Editing a minibinder against the protease Prp

The target is the ribosomal processing cysteine protease Prp from a Bacillota bacterium.

Target sequence: MTKIRLFFNGNDIIGFSAEGHTGFADRGEDIVCAAISVLTQTAVIGLQQELGLKVDVEIKDGLLQCRLPVQVDDRLWQQSQVILRVMYAGLRAILQEYGKQYLDIEEVEQCG

Starting binder: QKLYFSKDEIPGAKLVLRPMRKMVENGAPPEHIRLQAKALRLFFKEMKEAAKDSDDKDEIDKEIDDMDKSLDEILKLL

In silico complex, binder last:
Amino acid sequence: MTKIRLFFNGNDIIGFSAEGHTGFADRGEDIVCAAISVLTQTAVIGLQQELGLKVDVEIKDGLLQCRLPVQVDDRLWQQSQVILRVMYAGLRAILQEYGKQYLDIEEVEQCG
Amino acid sequence: QKLYFSKDEIPGAKLVLRPMRKMVENGAPPEHIRLQAKALRLFFKEMKEAAKDSDDKDEIDKEIDDMDKSLDEILKLL
Repeated sequence: MTKIRLFFNGNDIIGFSAEGHTGFADRGEDIVCAAISVLTQTAVIGLQQELGLKVDVEIKDGLLQCRLPVQVDDRLWQQSQVILRVMYAGLRAILQEYGKQYLDIEEVEQCG
Repeated sequence: QKLYFSKDEIPGAKLVLRPMRKMVENGAPPEHIRLQAKALRLFFKEMKEAAKDSDDKDEIDKEIDDMDKSLDEILKLL
């Protein structure tokens, strides 16, 4: 099972994490885990390469974490929210189709 | 920090096109779909680069080309 956390400030997504899989099964044999990996990595590529944002990305065994920078032009910020909300919609579609045994999504409000 | 990618992620890449097609069918703003498509094409490029020395390169290139064509078809619905 993969656990996704989306970090919110109000209506804005300010970061996310993906964790809680696996060296047990071959990644090529778990198409749901692969789909989650593609969705999250495509979001990071979009933020980094298409928008040119200096996102804070941490990749460890079983963990991907991404945080947006703090001072972003309003137009770029809107585009980052589009990328992240498209990722979120894709993840929700995976959850709806395959169930909580493969994916769990938690929305986390950042107090600040 | 470099994104890791392997041929084993190609089946999962196909699954991301299904939600995207559904978003178009449900009336998502075209600008949102176009932005996602740009990010996805960059990811497809990274997939090809990661697989360039693979014994399965030709098969992987064909699968990625098919996904690029499917993405073109989705964009035509906008």

All structures and binding changes here are computed predictions, not measurements.

The first round makes G12E in the binder's first helix, where glycine grazes target I31, A34, A35 and V38. Is it expected to increase affinity? No, a decrease is expected. The variant has no reliable pose, probably because this close, nonpolar patch accommodates neither glutamate's size nor its charge.

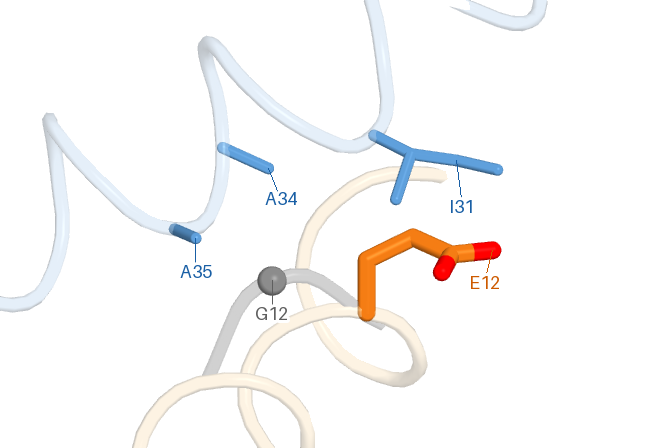
G12E beside target I31, A34 and A35, with the old side chain gray, the new one orange and target residues blue. Throughout, dashed lines are the polar contacts of just the one model drawn; only those that persist from model to model count as bonds in the text.

Binder A39, in the second helix, lightly touches target T42, I45 and G46. Is A39F good or bad for predicted binding? Bad. No dependable pose emerges, which suggests that a rigid ring is too bulky here.

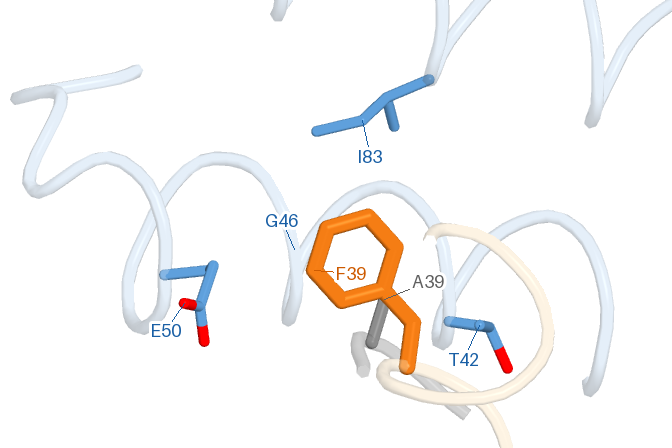
A39F with target T42, G46, E50 and I83.

Binder E9, in the first helix, hydrogen-bonds to target S37. Is E9Q a predicted gain or loss? Seemingly a large gain, and it becomes the incumbent. Glutamine keeps the bond and packs against target V38, while binder L3 gains target V44 and I59, and binder F5 reaches target I45. A neutral amide is probably easier to bury than a carboxylate.

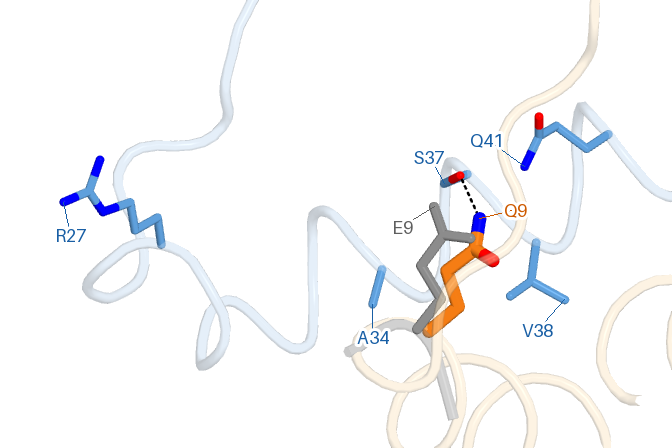
E9Q with target R27, A34, S37, V38 and Q41.

Consider L3F+Q9R. Binder L3, in the opening loop, lies against target Q41, V44, I45 and I59, and binder Q9 meets target S37 and V38. Does the pair raise, lower or preserve predicted binding? It lowers it sharply, leaving no trustworthy pose. Added bulk or buried charge could be responsible, but the edits cannot be judged separately.

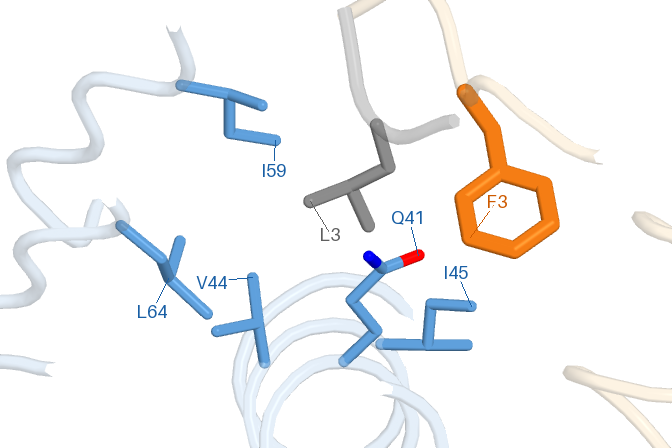
L3F with target Q41, V44, I45, I59 and L64.

Binder Y4, also in the loop, makes a backbone hydrogen bond to target Q41. Is Y4P favourable or unfavourable in the prediction? Strongly unfavourable. The bond survives and proline meets target I59, but binder L15 loses target Y98 and binder L42 loses target Q49. Stiffening a loop while it is engaged may shift the helices.

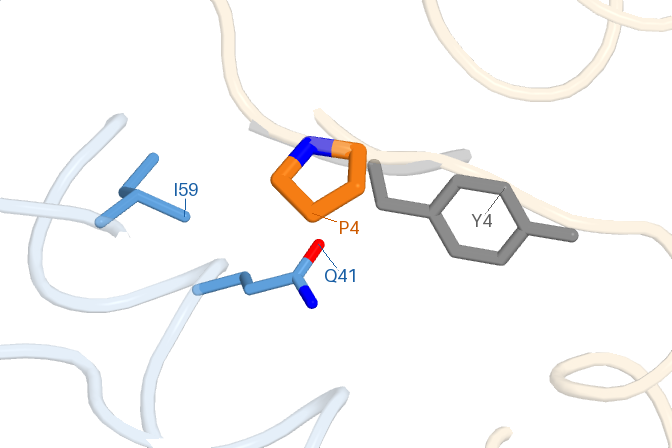
Y4P with target Q41 and I59.

Binder H32, in the second helix, rests on target V82. Is H32D expected to increase affinity? Yes, a large increase is expected, and it joins E9Q in the incumbent. Aspartate still touches V82. Binder Q1, Q9 and E46 gain target I59, A34 and I45 respectively, while binder L3 leaves target V44, I45 and I59. The contacts offer no clear explanation, though aspartate near a helix's start can stabilise it.

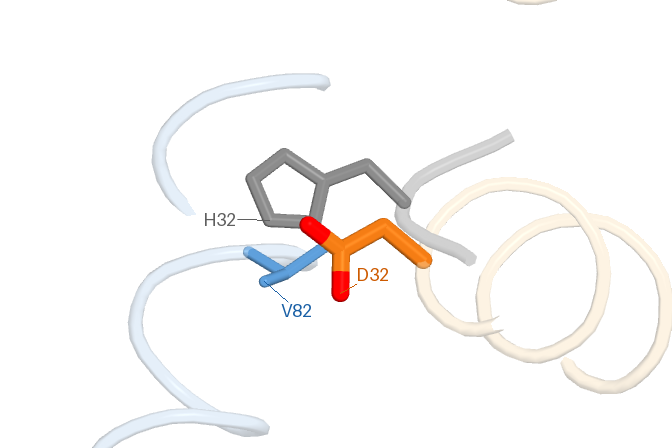
H32D with target V82.

Binder A39 still only brushes target T42, I45 and G46. Good or bad for predicted binding: A39I? Bad. Isoleucine packs against target T42, G46, E50 and I83, but binder L35 loses I83 and binder L40 loses T42. The larger side chain seems to make its contacts at its neighbours' expense.

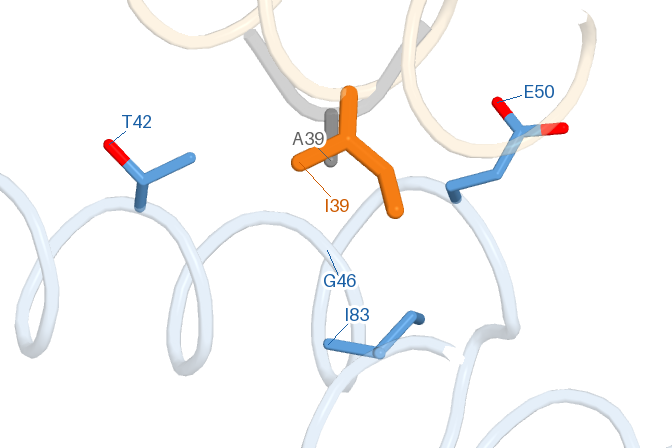
A39I with target T42, G46, E50 and I83.

Binder R18, in the first helix, forms a salt bridge with target E97. Would you call R18H a predicted gain or loss? Seemingly a heavy loss. Histidine makes no lasting contact with the target. Shorter and mostly uncharged, it probably cannot replace arginine as a partner for glutamate.

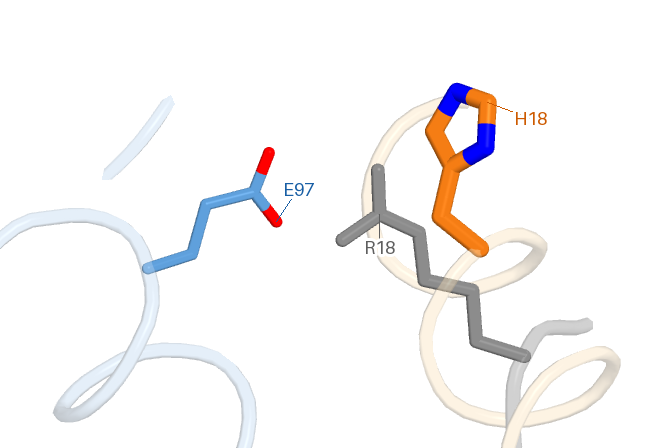
R18H with target E97.

Consider L42F, where the binder's second helix sets a leucine against target I45, Q49 and E50. Does it raise, lower or preserve predicted binding? It lowers it greatly. Phenylalanine keeps I45 and Q49 but not E50. Binder Q9 loses target A34, binder F43 loses target T42, and binder K38 loses its salt bridge to E50. The ring may push the helix out of position.

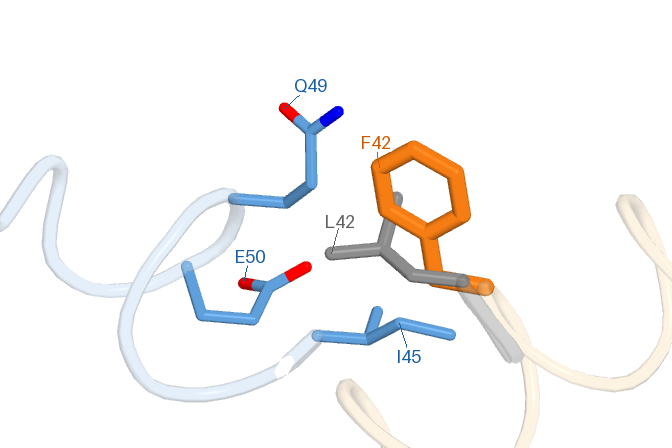
L42F with target I45, Q49 and E50.

Binder Q36, in the second helix, packs against target V86. State whether Q36N is predicted to be favourable or unfavourable. Very unfavourable. Asparagine still touches V86, so the contacts do not explain this. Its shorter reach and weaker preference for helices are possible causes.

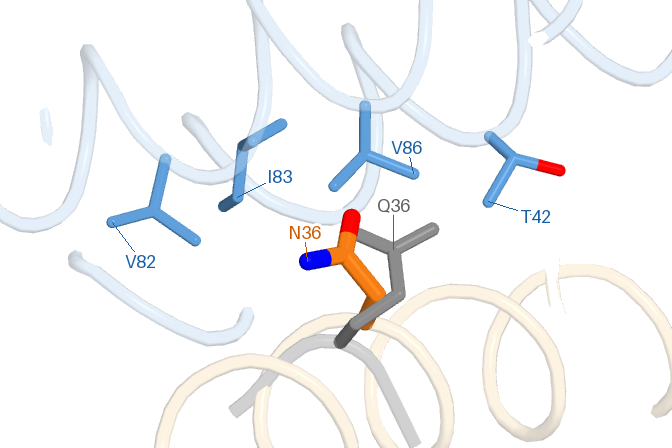
Q36N with target T42, V82, I83 and V86.

Binder M20, in the first helix, has no stable target contact. Is M20F expected to increase affinity? Yes, an increase is expected, and the edit is carried forward. Phenylalanine only grazes target V86, while binder P19 settles against target G90. The benefit may be indirect, through packing within the binder.

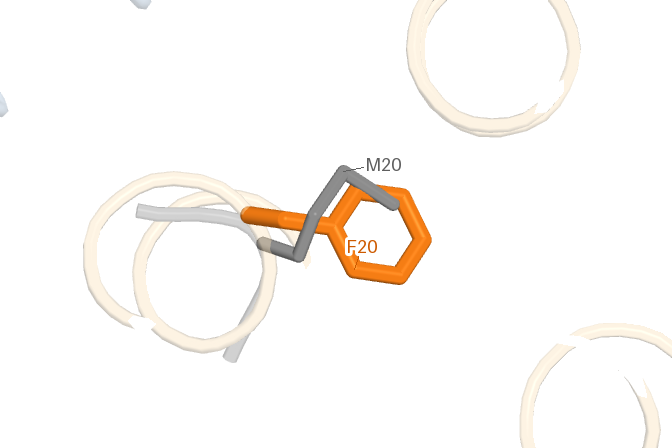
M20F, with no target residue near enough to draw.

Binder G12 skims target I31, A34, A35 and V38, while binder L35, in the second helix, lies on target Q79, V82 and I83. Good or bad for predicted binding: G12Y+L35S? Very bad. No convincing pose is found. Tyrosine may crowd a tight spot and serine may give up nonpolar packing, but their shares are unknown.

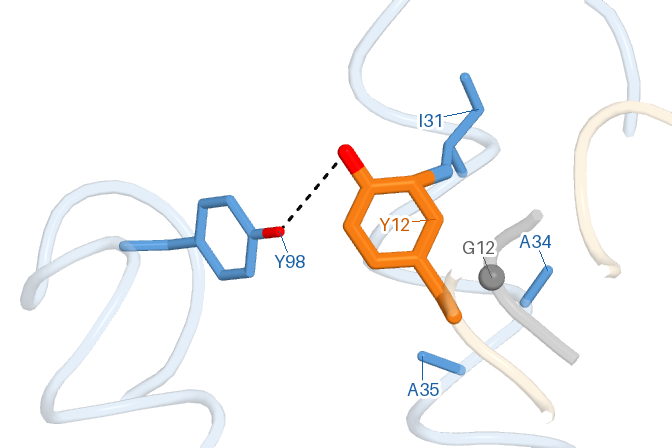
G12Y with target I31, A34, A35 and Y98.

In this incumbent, binder L3 merely brushes target Q41. Is L3G a predicted gain or loss? Seemingly neither, so the incumbent stays. Glycine makes no persistent contact. Binder Q9 reaches target G28, and binder D8 nears the like-charged target E29. The leucine was probably contributing little in this pose.

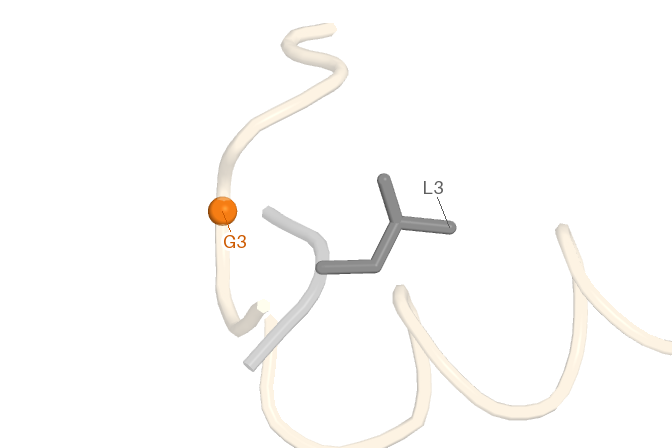
L3G, with the old binder laid onto the new pose and no target residue near enough to draw.

Consider Y4P again, now that binder Y4 has no regular contact with the target. Does it raise, lower or preserve predicted binding? It roughly preserves it, and is not kept. Proline makes no regular contact either. The earlier penalty apparently depended on the loop being engaged.

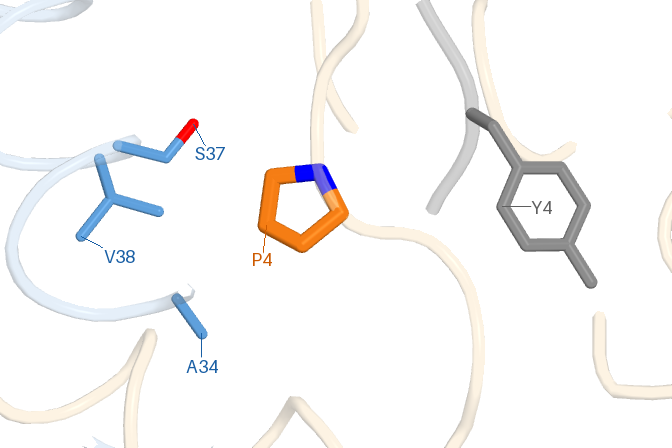
Y4P, with the old binder laid onto the new pose, and target A34, S37 and V38.

Binder K38, in the second helix, packs against target E50 and forms a salt bridge with it. Is K38E favourable or unfavourable in the prediction? Neither; it looks neutral, and lysine stays. The bridge goes but the packing remains, while binder L35 and the backbone of binder A39 gain contact with E50. These may compensate, or the bridge may be worth little.

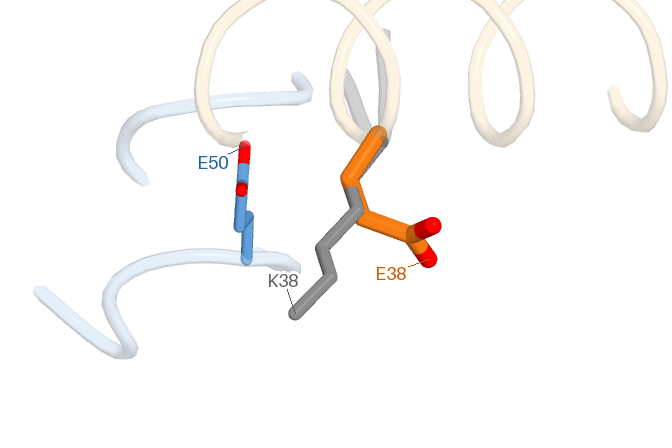
K38E with target E50.

Binder K62, in the third helix, makes no consistent target contact. Is K62R expected to increase affinity? No, little change is expected, and it is not adopted. Arginine keeps the charge and likewise stays off the interface, which probably explains the tie.

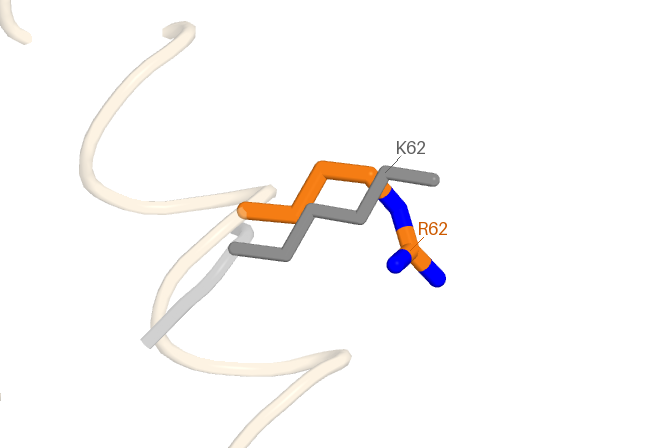
K62R, with no target residue near enough to draw.

Binder P19, in the first helix, lies on target V86 and G90, and binder A39 grazes target T42, I45 and G46. Good or bad for predicted binding: P19I+A39I? Good, and both enter the incumbent. Binder I19 packs against target A93 and I94, and binder I39 against target T42, G46, E50 and I83. Binder L3 regains target V44, I45 and I59, though binder Q9, L15 and L42 lose target A34, I94 and Q49 respectively. Replacing a helical proline may let the binder accommodate I39. However, P19I is never tried alone, and M20F has also arrived since A39I lost, so the credit cannot be assigned.

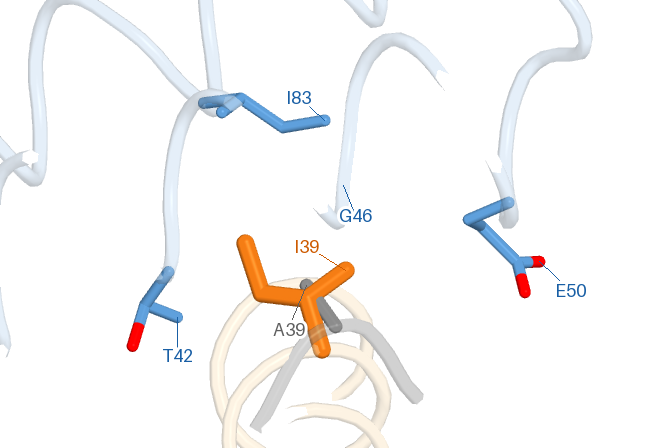
A39I with target T42, G46, E50 and I83.

Binder D68, in the third helix, has no sustained target contact. Is D68R a predicted gain or loss? Seemingly a wash, and the incumbent stands. Arginine also stays clear, although binder K38 loses packing with target E50 and binder F43 with target Q41. The charge is probably too remote to matter.

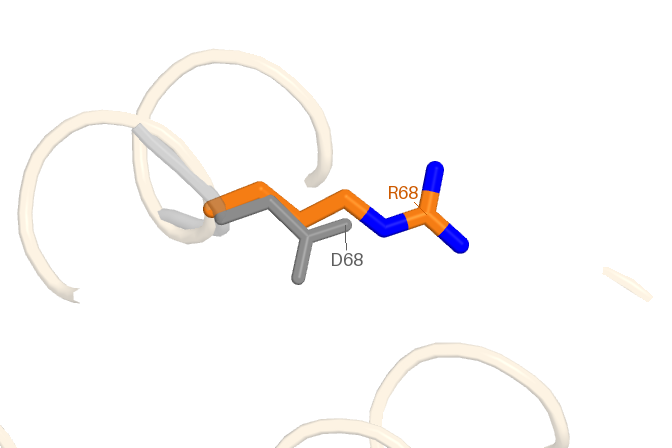
D68R, with no target residue near enough to draw.

The best design carries E9Q+P19I+M20F+H32D+A39I. It is predicted to bind far better than the start, with a confidently modelled interface.

Final binder: QKLYFSKDQIPGAKLVLRIFRKMVENGAPPEDIRLQAKILRLFFKEMKEAAKDSDDKDEIDKEIDDMDKSLDEILKLL

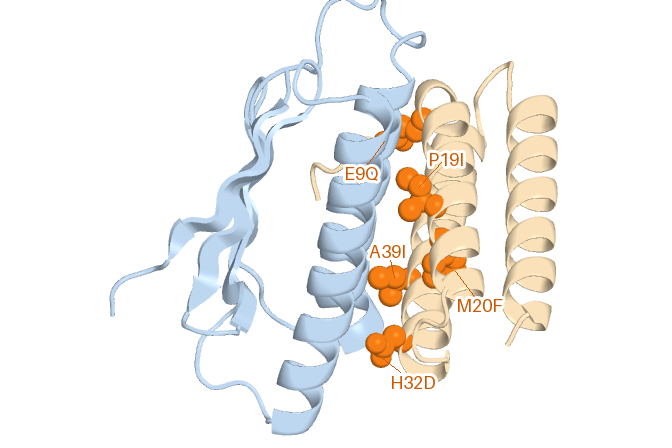
The final complex, with the target pale blue, the binder pale orange and side chains changed from the start as orange spheres.

The predictions favour two binder helices covering the target's largely nonpolar helical face. In the first, binder L15, V16, I19 and M23 supply hydrophobic side chains for a patch including target I31, V38, V86 and I94, supported by phenylalanine at binder position 20. In the second, binder L35, I39, L40, L42 and F43 cover target T42, I45, V82 and I83, with I39 favoured only alongside I19 and F20.

At the binder's polar positions, the predictions favour neutral glutamine at 9 for target S37, long, positive arginine at 18 for target E97, aspartate at 32 and glutamine at 36. The salt bridge to target E50 looks dispensable, and the third-helix edits make little difference. They argue against enlarging binder G12, placing aromatic rings at binder positions 39 or 42, shortening binder R18 or Q36, and putting proline at binder position 4 while the loop touches the target.